The binder covered a surface of TsaE, a tRNA threonylcarbamoyladenosine biosynthesis protein from Lactobacillaceae, where loops place aromatic and aliphatic side chains among charged and polar ones. All structures and changes in binding described here came from computation, not experiment.

Target sequence: MLEYHLTTHSYPETEDFGNKFSTLIQSGDVILLNGDLGVGKTTFTRGLARGLGIKKNVKSPTFTLIREYQDGKLPLYHMDAYRLENNPDEDLGFDEYFHGNGVTVVEWPQFIKDEVPEDHISVNIKRAGEDDRDITIKLHGDKYSSRDFGGIV

Starting minibinder, 63 residues: PRRHRSPEEMREYLRFLEKDLREFLEDGEFDPESPNFQGFLDFLSRDERRYLEAFVRRLLRSR

This is the structural model for those sequences.
Amino acid sequence: MLEYHLTTHSYPETEDFGNKFSTLIQSGDVILLNGDLGVGKTTFTRGLARGLGIKKNVKSPTFTLIREYQDGKLPLYHMDAYRLENNPDEDLGFDEYFHGNGVTVVEWPQFIKDEVPEDHISVNIKRAGEDDRDITIKLHGDKYSSRDFGGIV
Amino acid sequence: PRRHRSPEEMREYLRFLEKDLREFLEDGEFDPESPNFQGFLDFLSRDERRYLEAFVRRLLRSR
Repeated sequence: MLEYHLTTHSYPETEDFGNKFSTLIQSGDVILLNGDLGVGKTTFTRGLARGLGIKKNVKSPTFTLIREYQDGKLPLYHMDAYRLENNPDEDLGFDEYFHGNGVTVVEWPQFIKDEVPEDHISVNIKRAGEDDRDITIKLHGDKYSSRDFGGIV
Repeated sequence: PRRHRSPEEMREYLRFLEKDLREFLEDGEFDPESPNFQGFLDFLSRDERRYLEAFVRRLLRSR
């Protein structure tokens, strides 16, 4: 399993990293975003969407569960599994997104761990200070074994 | 991984979400009767649900 690390020092830097991250993303990719409240998960996703050429404003999908953005180079499926903490049996049809032709970004993926593909990109964002964030990228499975994020960290 | 939230963490989370709700309303994209929003309300405790529903009502009236 390959692992990459960087630190960002502001929300604009986290967004810029999301933009850089998009340059290595391909159709069918699944990205699991881990991090606490307000750490920058949606900020990172906004940067990623911008890098894909999406013009619409990216908002947290908490209340919609899933938001779809179709106006970029690839469809972006942005999910938030937070509300599923106490409802593990709810079937919400995630497989069609994971196995589709877009890029799927999942916030709070631990609440649907049994539903997510074994092959995925994990992005962990952790507070390292008031404005500093430690970002860790981990590549899981054979699908991602040849991806190289070293040039953007 | 977290399996539950404290009441204090939930209060903080709900205050964070108020900003998102205002942005959704401004864009005309928020439907309080949608299955996904109703599913979120069902996740909340009774007091948390009452709080958020009251906030949404006030927000819709203020247009």

The binder's first helix ran from target Leu37 and Tyr82, past Phe63, to Lys59 and Arg67. Its second helix covered target Phe63, Thr64, Tyr82 and Arg83. Each trial was compared with its parent, the best design up to that point.

## Trial 1: R5T, F43E

Binder Arg5, in the N-terminal loop, hydrogen-bonded to target Tyr82 and touched Trp108. Phe43, in the binder's second helix, lay against target Tyr82, Arg83 and Glu85. The substitutions brought a predicted loss and were dropped. The variant could not be placed reliably, leaving the cause unresolved.

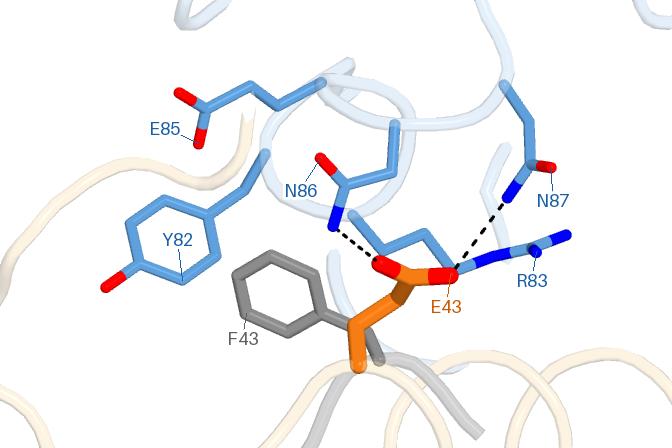
F43E near target Tyr82, Arg83 and Glu85, with the old side chain gray, the new one orange and target residues blue. These views use one predicted model apiece and draw its polar contacts as dashes; the description keeps to bonds found in a majority of the models.

## Trial 2: F24Y

Phe24, in the binder's first helix, sat among target Lys59, Phe63, Thr64 and Arg67. The modelled interface improved, and this variant became the parent. Tyrosine kept those contacts and added a hydrogen bond to the target's Ser60 backbone. Anchoring the new hydroxyl probably outweighed losses elsewhere, including binder Tyr13's bond to target Thr62.

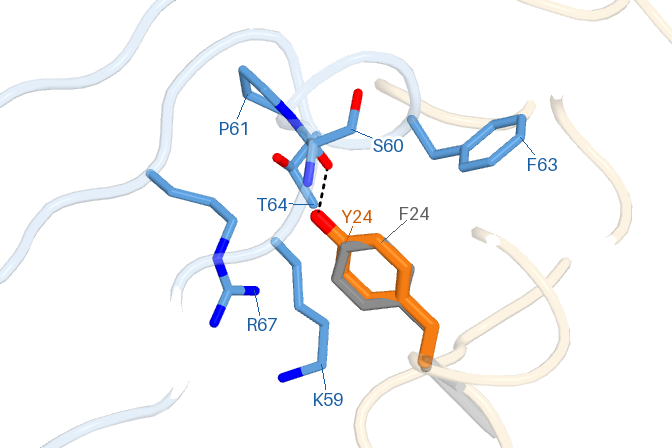
F24Y among target Lys59, Ser60, Phe63, Thr64 and Arg67.

## Trial 3: F16I, E29N

Binder Phe16, in the first helix, covered target Leu37 and Gly38, while Glu29, in the following loop, formed salt bridges with target Lys59 and Arg67. The predicted loss was large, and the parent stayed. No dependable binding arrangement emerged; losing the ring, the charge or both could explain that.

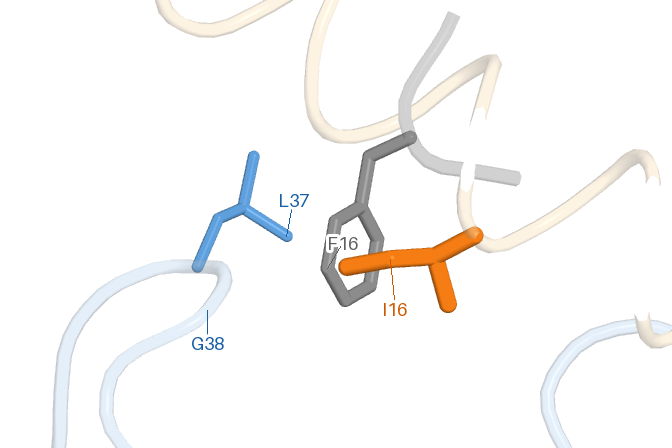
F16I beside target Leu37 and Gly38.

## Trial 4: E29R

This substitution reversed the charge of binder Glu29, the partner of target Lys59 and Arg67. By the model, the variant was far less likely to bind, and it was discarded. Its placement was uncertain, but arginine plausibly turned attraction to this basic patch into repulsion.

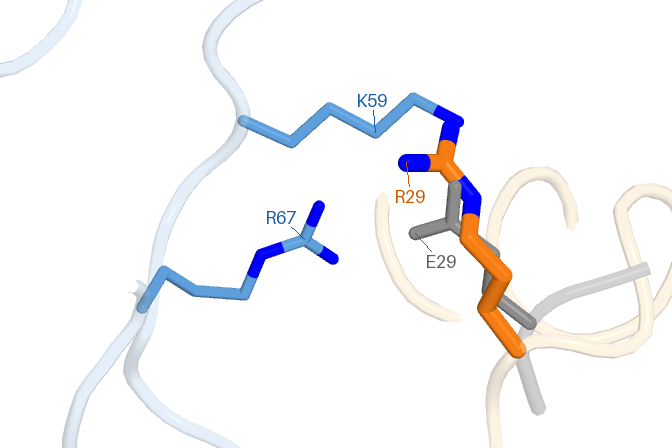
E29R near target Lys59 and Arg67.

## Trial 5: R5F, E23Q, F37L

Binder Arg5 contacted target Tyr82 and Trp108, and first-helix Glu23 touched target Lys59. Second-helix Phe37 met target Phe63 through packing and a backbone-to-backbone hydrogen bond. The modelled interface deteriorated, so nothing was kept. With no trustworthy model of the complex, the contacts offered no explanation.

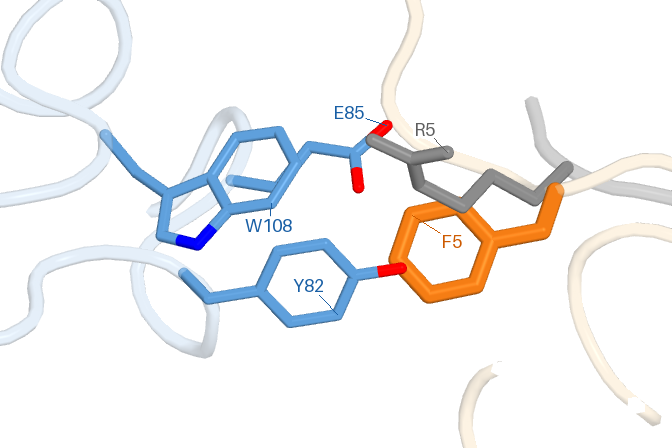
R5F laid onto the parent's pose, near target Tyr82, Glu85 and Trp108.

## Trial 6: F43E

Binder Phe43, resting against target Tyr82 and Arg83, was now changed alone. A predicted loss left the parent in place. The model settled on no clear orientation, but a carboxylate apparently could not replace the ring's packing, even near an arginine. This substitution may have sufficed to cause the loss in trial 1.

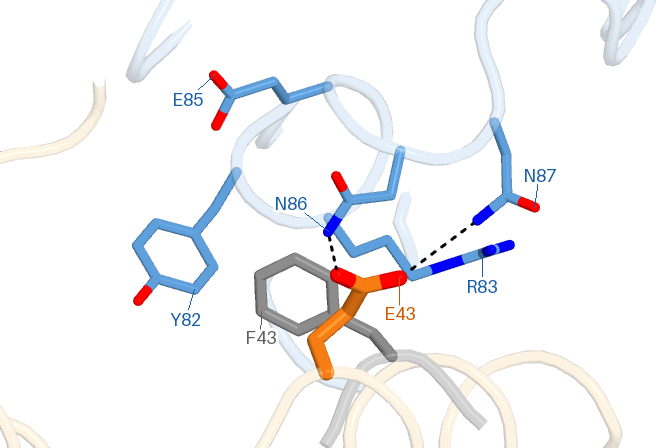
F43E beside target Tyr82, Arg83 and Glu85.

## Trial 7: R3K, G39A

Binder Arg3, in the N-terminal loop, had no persistent target contact, and second-helix Gly39 only grazed target Arg83. The pair gave a predicted gain and was carried forward. Lys3 made a backbone hydrogen bond to target Glu85, and Ala39 rested against Arg83. Alanine may also have steadied the helix, though neither substitution was tested alone.

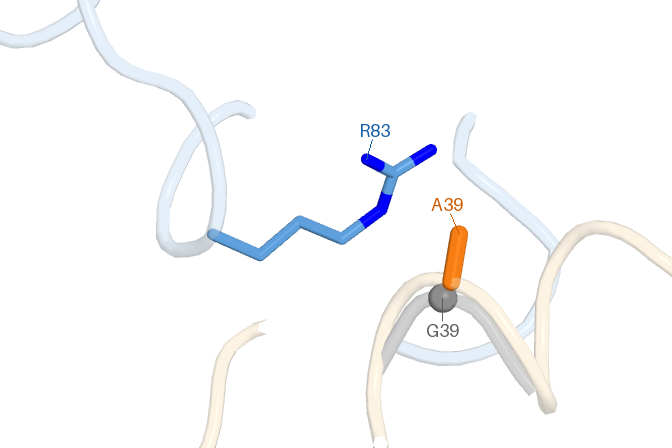
G39A beside target Arg83.

## Trial 8: K19Q, F43W, L59F

Binder Lys19 and Leu59, in the first and third helices, made no lasting target contact; Phe43 touched target Tyr82 and Arg83. Predicted binding was about unchanged, and the parent stayed. Gln19 and Phe59 remained unengaged. Trp43 kept the packing and hydrogen-bonded to target Glu85 and the Arg83 backbone, yet these additions brought no evident net benefit.

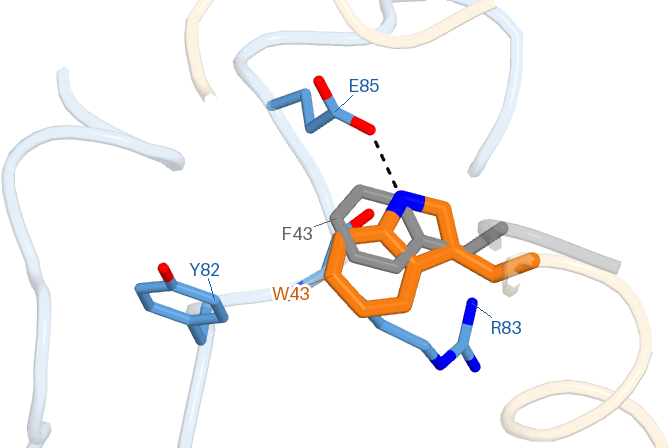
F43W against target Tyr82, Arg83 and Glu85.

## Trial 9: D27Y

Asp27, late in the binder's first helix, formed a salt bridge with target Lys59. The model made the variant less likely to bind, and it was dropped. Tyrosine still touched the lysine, suggesting that the charge mattered beyond simple contact.

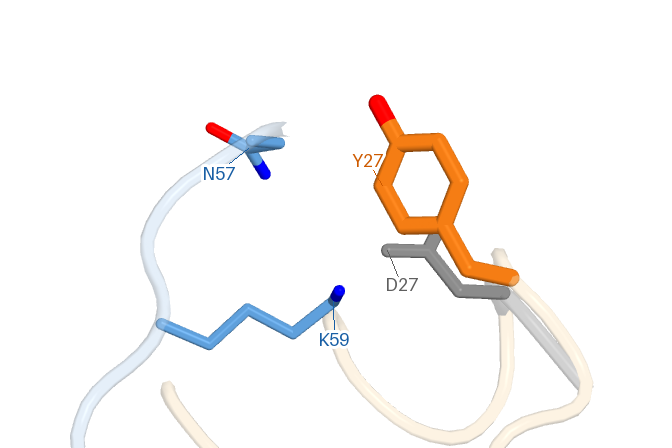
D27Y near target Asn57 and Lys59.

## Trial 10: D20F, N36T, F37Y

Binder Asp20, in the first helix, brushed target Ser60 and Phe63. In the second helix, Asn36 and Phe37 hydrogen-bonded to the backbones of target Thr64 and Phe63, respectively. The modelled interface deteriorated, and the parent was retained. Phe20 lay against target Ser60, Thr36 switched its bond to the Phe63 backbone, and Tyr37 preserved the old contacts. Nothing singled out a cause.

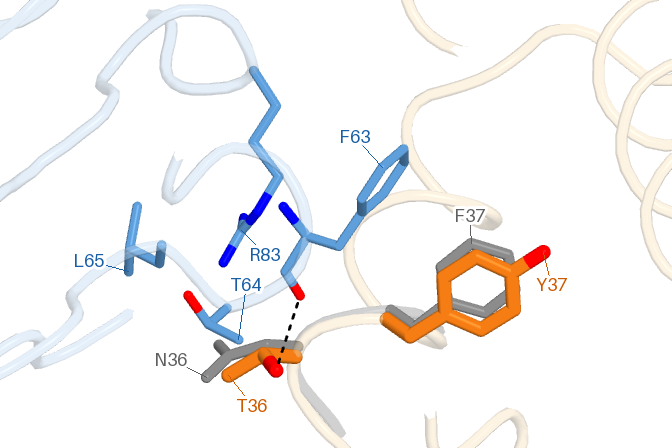
N36T and F37Y near target Phe63, Thr64, Leu65 and Arg83.

## Trial 11: D20H, N36D, F43W

Binder Asp20 skimmed target Ser60 and Phe63, Asn36 bonded to the target's Thr64 backbone, and Phe43 met target Tyr82 and Arg83. The prediction hardly moved, so the parent stayed. His20 had no stable contact, Asp36 touched target Phe63 and Thr64 without the bond, and Trp43 bonded to the target's Arg83 backbone. Gains and losses may have cancelled.

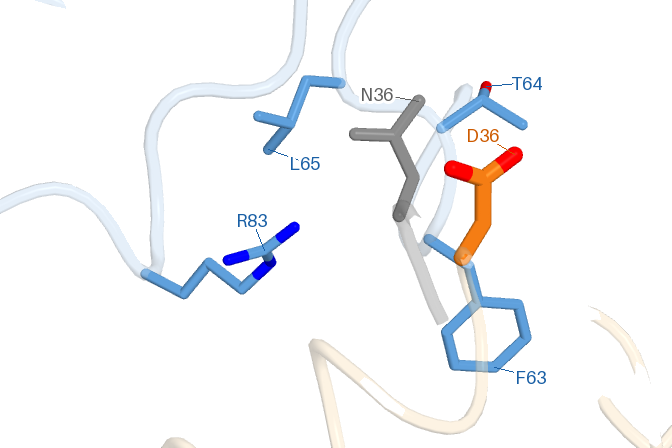
N36D beside target Phe63, Thr64 and Leu65.

## Trial 12: L17V, L21V, F43W

Binder Leu17 and Leu21, in the first helix, both contacted target Phe63, with Leu17 also reaching Thr62. Binder Phe43 lay on target Tyr82 and Arg83. The predicted gain was large, and all three substitutions entered the parent.

Both valines still touched target Phe63, and Trp43 added a hydrogen bond to target Glu85. Binder Asp20 gained a bond to target Thr62 and Glu12 reached target Leu37, although Asn36 lost its backbone bond. Since F43W had appeared in two neutral trials, the smaller valines may have let the helix reseat, perhaps in cooperation with the tryptophan.

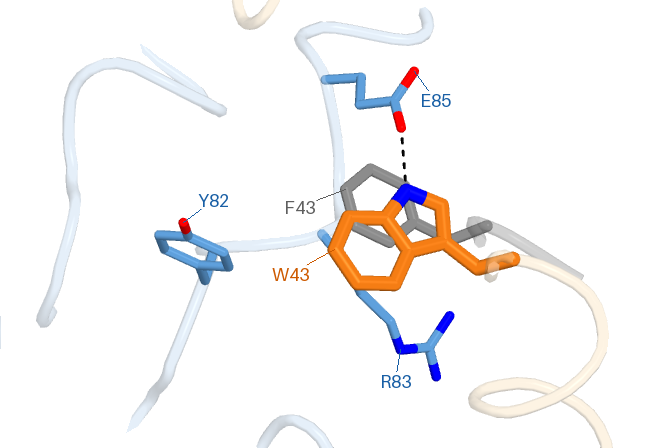
F43W beside target Tyr82, Arg83 and Glu85.

## Trial 13: M10S, E12A

In the binder's first helix, Met10 had no regular target contact and Glu12 touched target Leu37. A predicted loss followed, and neither substitution was kept. Neither new residue engaged the target, and binder Arg5 lost its contacts with target Tyr82 and Phe111. Shortening these side chains may have unsettled the neighboring loop.

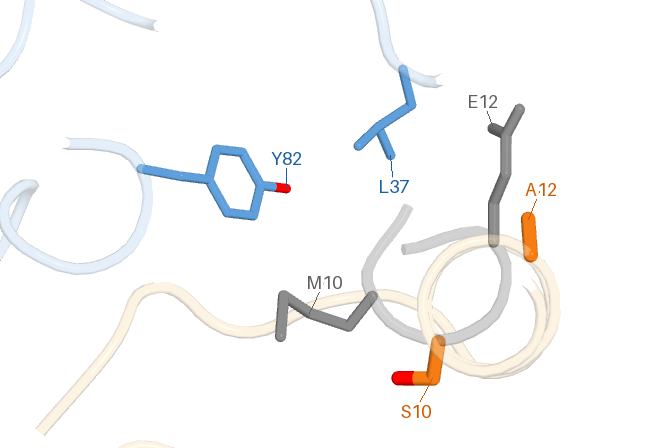
E12A and M10S near target Leu37 and Tyr82.

## Trial 14: E12D, E29Y

Binder Glu12 lay against target Leu37, and Glu29 paired with target Lys59 and Arg67. The variant was less likely to bind, by the model, and was set aside. Asp12 scarcely reached Leu37, and Tyr29 held no contact. The missing salt bridges were a likely contributor, consistent with trial 4.

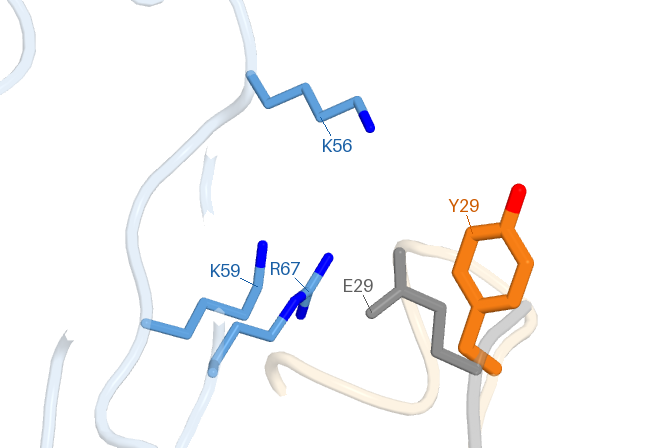
E29Y near target Lys56, Lys59 and Arg67.

## Trial 15: E12I, F40V

Binder Glu12 touched target Leu37, while second-helix Phe40 spanned target Thr62, Phe63 and Arg83. The modelled interface deteriorated sharply, and the parent stayed. Ile12 still met Leu37, but Val40 reached only Phe63. Valine was probably too small to bridge the target's loops, though its effect was not isolated.

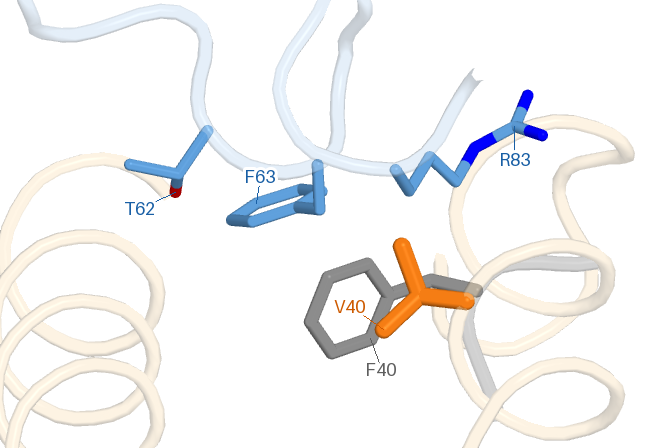
F40V among target Thr62, Phe63 and Arg83.

## Trial 16: F16I, W43H

Binder Phe16 covered target Leu37 and Gly38; Trp43 lay against target Tyr82 and Arg83 and bonded to Glu85. A large predicted loss ruled the pair out. Ile16 retained only Leu37, and His43 exchanged the old partners for target Asn87. Reduced packing at either site could have been responsible.

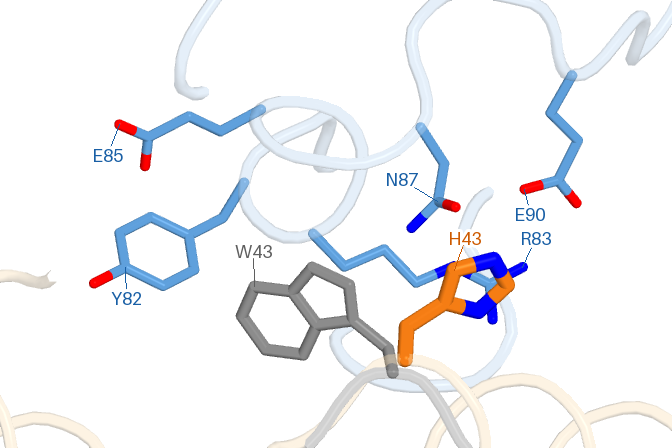
W43H near target Tyr82, Arg83, Glu85 and Asn87.

## Trial 17: Y13E, V17F, Y24F

Along the binder's first helix, Tyr13 touched target Leu37 and Tyr82, Val17 met target Phe63, and Tyr24 bonded to the target's Ser60 backbone. Binding became far less likely, by the model, and the parent was retained. Glu13 kept Leu37 and hydrogen-bonded to Tyr82, Phe17 extended to Tyr82, and Phe24 lacked the Ser60 bond. Binder Arg5 also lost target Tyr82 and Phe111. Disruption around Tyr82 may have compounded the removal of the hydroxyl.

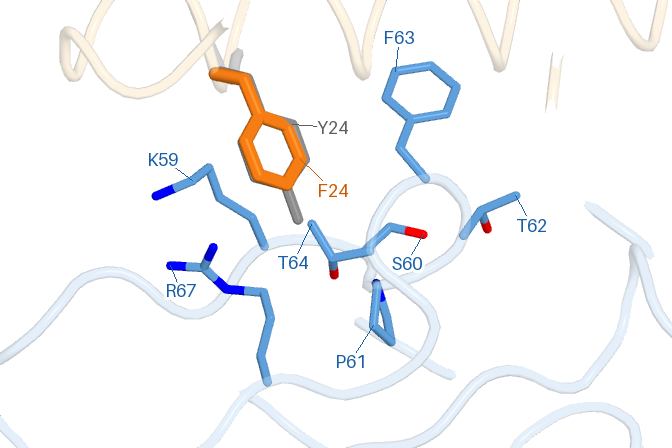
Y24F among target Lys59, Ser60, Phe63 and Arg67.

## Trial 18: E23D, N36D, A39D

Binder Glu23 bonded to target Asn57 and touched Lys59, Asn36 met target Thr64, and Ala39 now only brushed target Arg83. Predicted binding stayed about level, and the parent was unchanged. Asp23 kept only Lys59, Asp36 added target Phe63, and Asp39 remained marginal. Binder Trp43 lost its bond to target Glu85, suggesting that this bond, like the one to Asn57, was dispensable here.

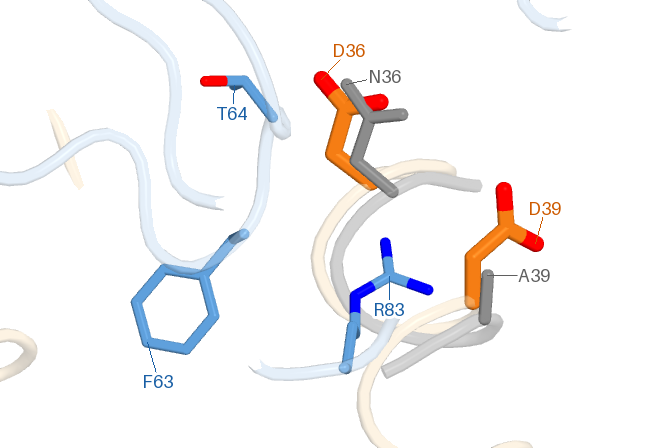
N36D and A39D near target Phe63, Thr64 and Arg83.

## Trial 19: Y13R, F16I

Binder Tyr13 lay against target Leu37 and Tyr82, and Phe16 against target Leu37 and Gly38. The result was a large predicted loss, and both substitutions were dropped. Arg13 kept the same partners, Ile16 lost Gly38, and binder Val17 lost target Phe63. The rings probably supplied a fit their replacements lacked. Every variant containing F16I fared far worse in prediction, although none tested it alone.

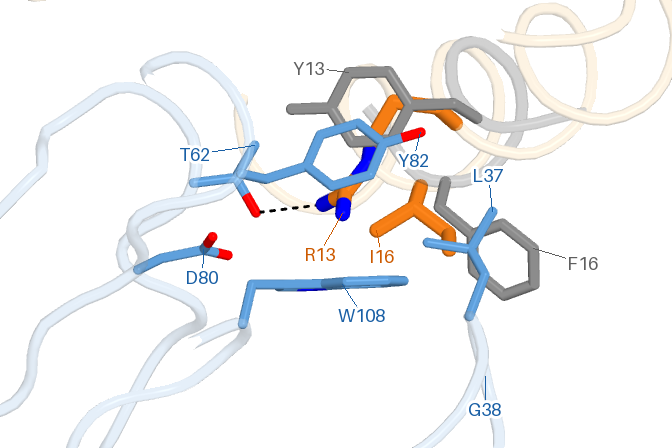
Y13R and F16I near target Leu37, Gly38 and Tyr82.

## The final design

The best design came from trial 12 and carried R3K, L17V, L21V, F24Y, G39A and F43W. By the model, it was far more likely to bind than the starting design, and its interface was predicted with confidence.

Final sequence: PRKHRSPEEMREYLRFVEKDVREYLEDGEFDPESPNFQAFLDWLSRDERRYLEAFVRRLLRSR

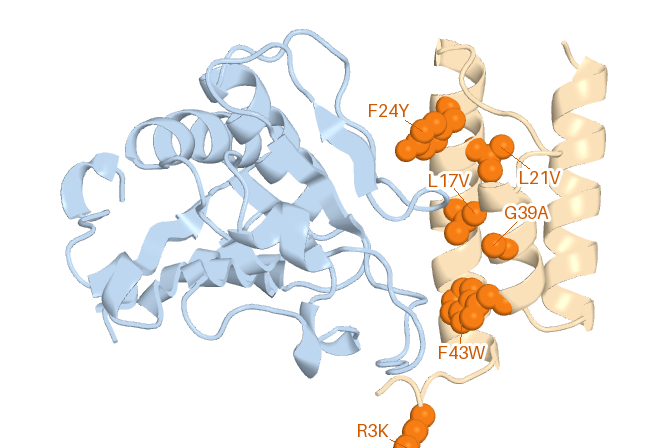
The final complex, with the target pale blue, the binder pale orange and side chains that differ from the start as orange spheres.

## What the target wants

The predictions favored an aromatic core: binder Tyr13 and Phe16 over target Leu37, Phe40 between target Phe63 and Arg83, and phenylalanine or tryptophan at position 43 against target Tyr82 and Arg83. Valines at binder positions 17 and 21 suited target Phe63 when combined with Trp43. Variants that shrank these rings or replaced them with charges lost ground, though most carried other substitutions too.

Single substitutions gave the clearest evidence. They favored tyrosine at binder position 24, bonding to the target's Ser60 backbone, and acidic residues at 27 and 29, facing the basic patch of target Lys59 and Arg67. Binder positions 23, 36 and 39 tolerated aspartate together. Above all, the predictions argued against removing the charge at 27, reversing it at 29, or trading the ring at 43 for an acid.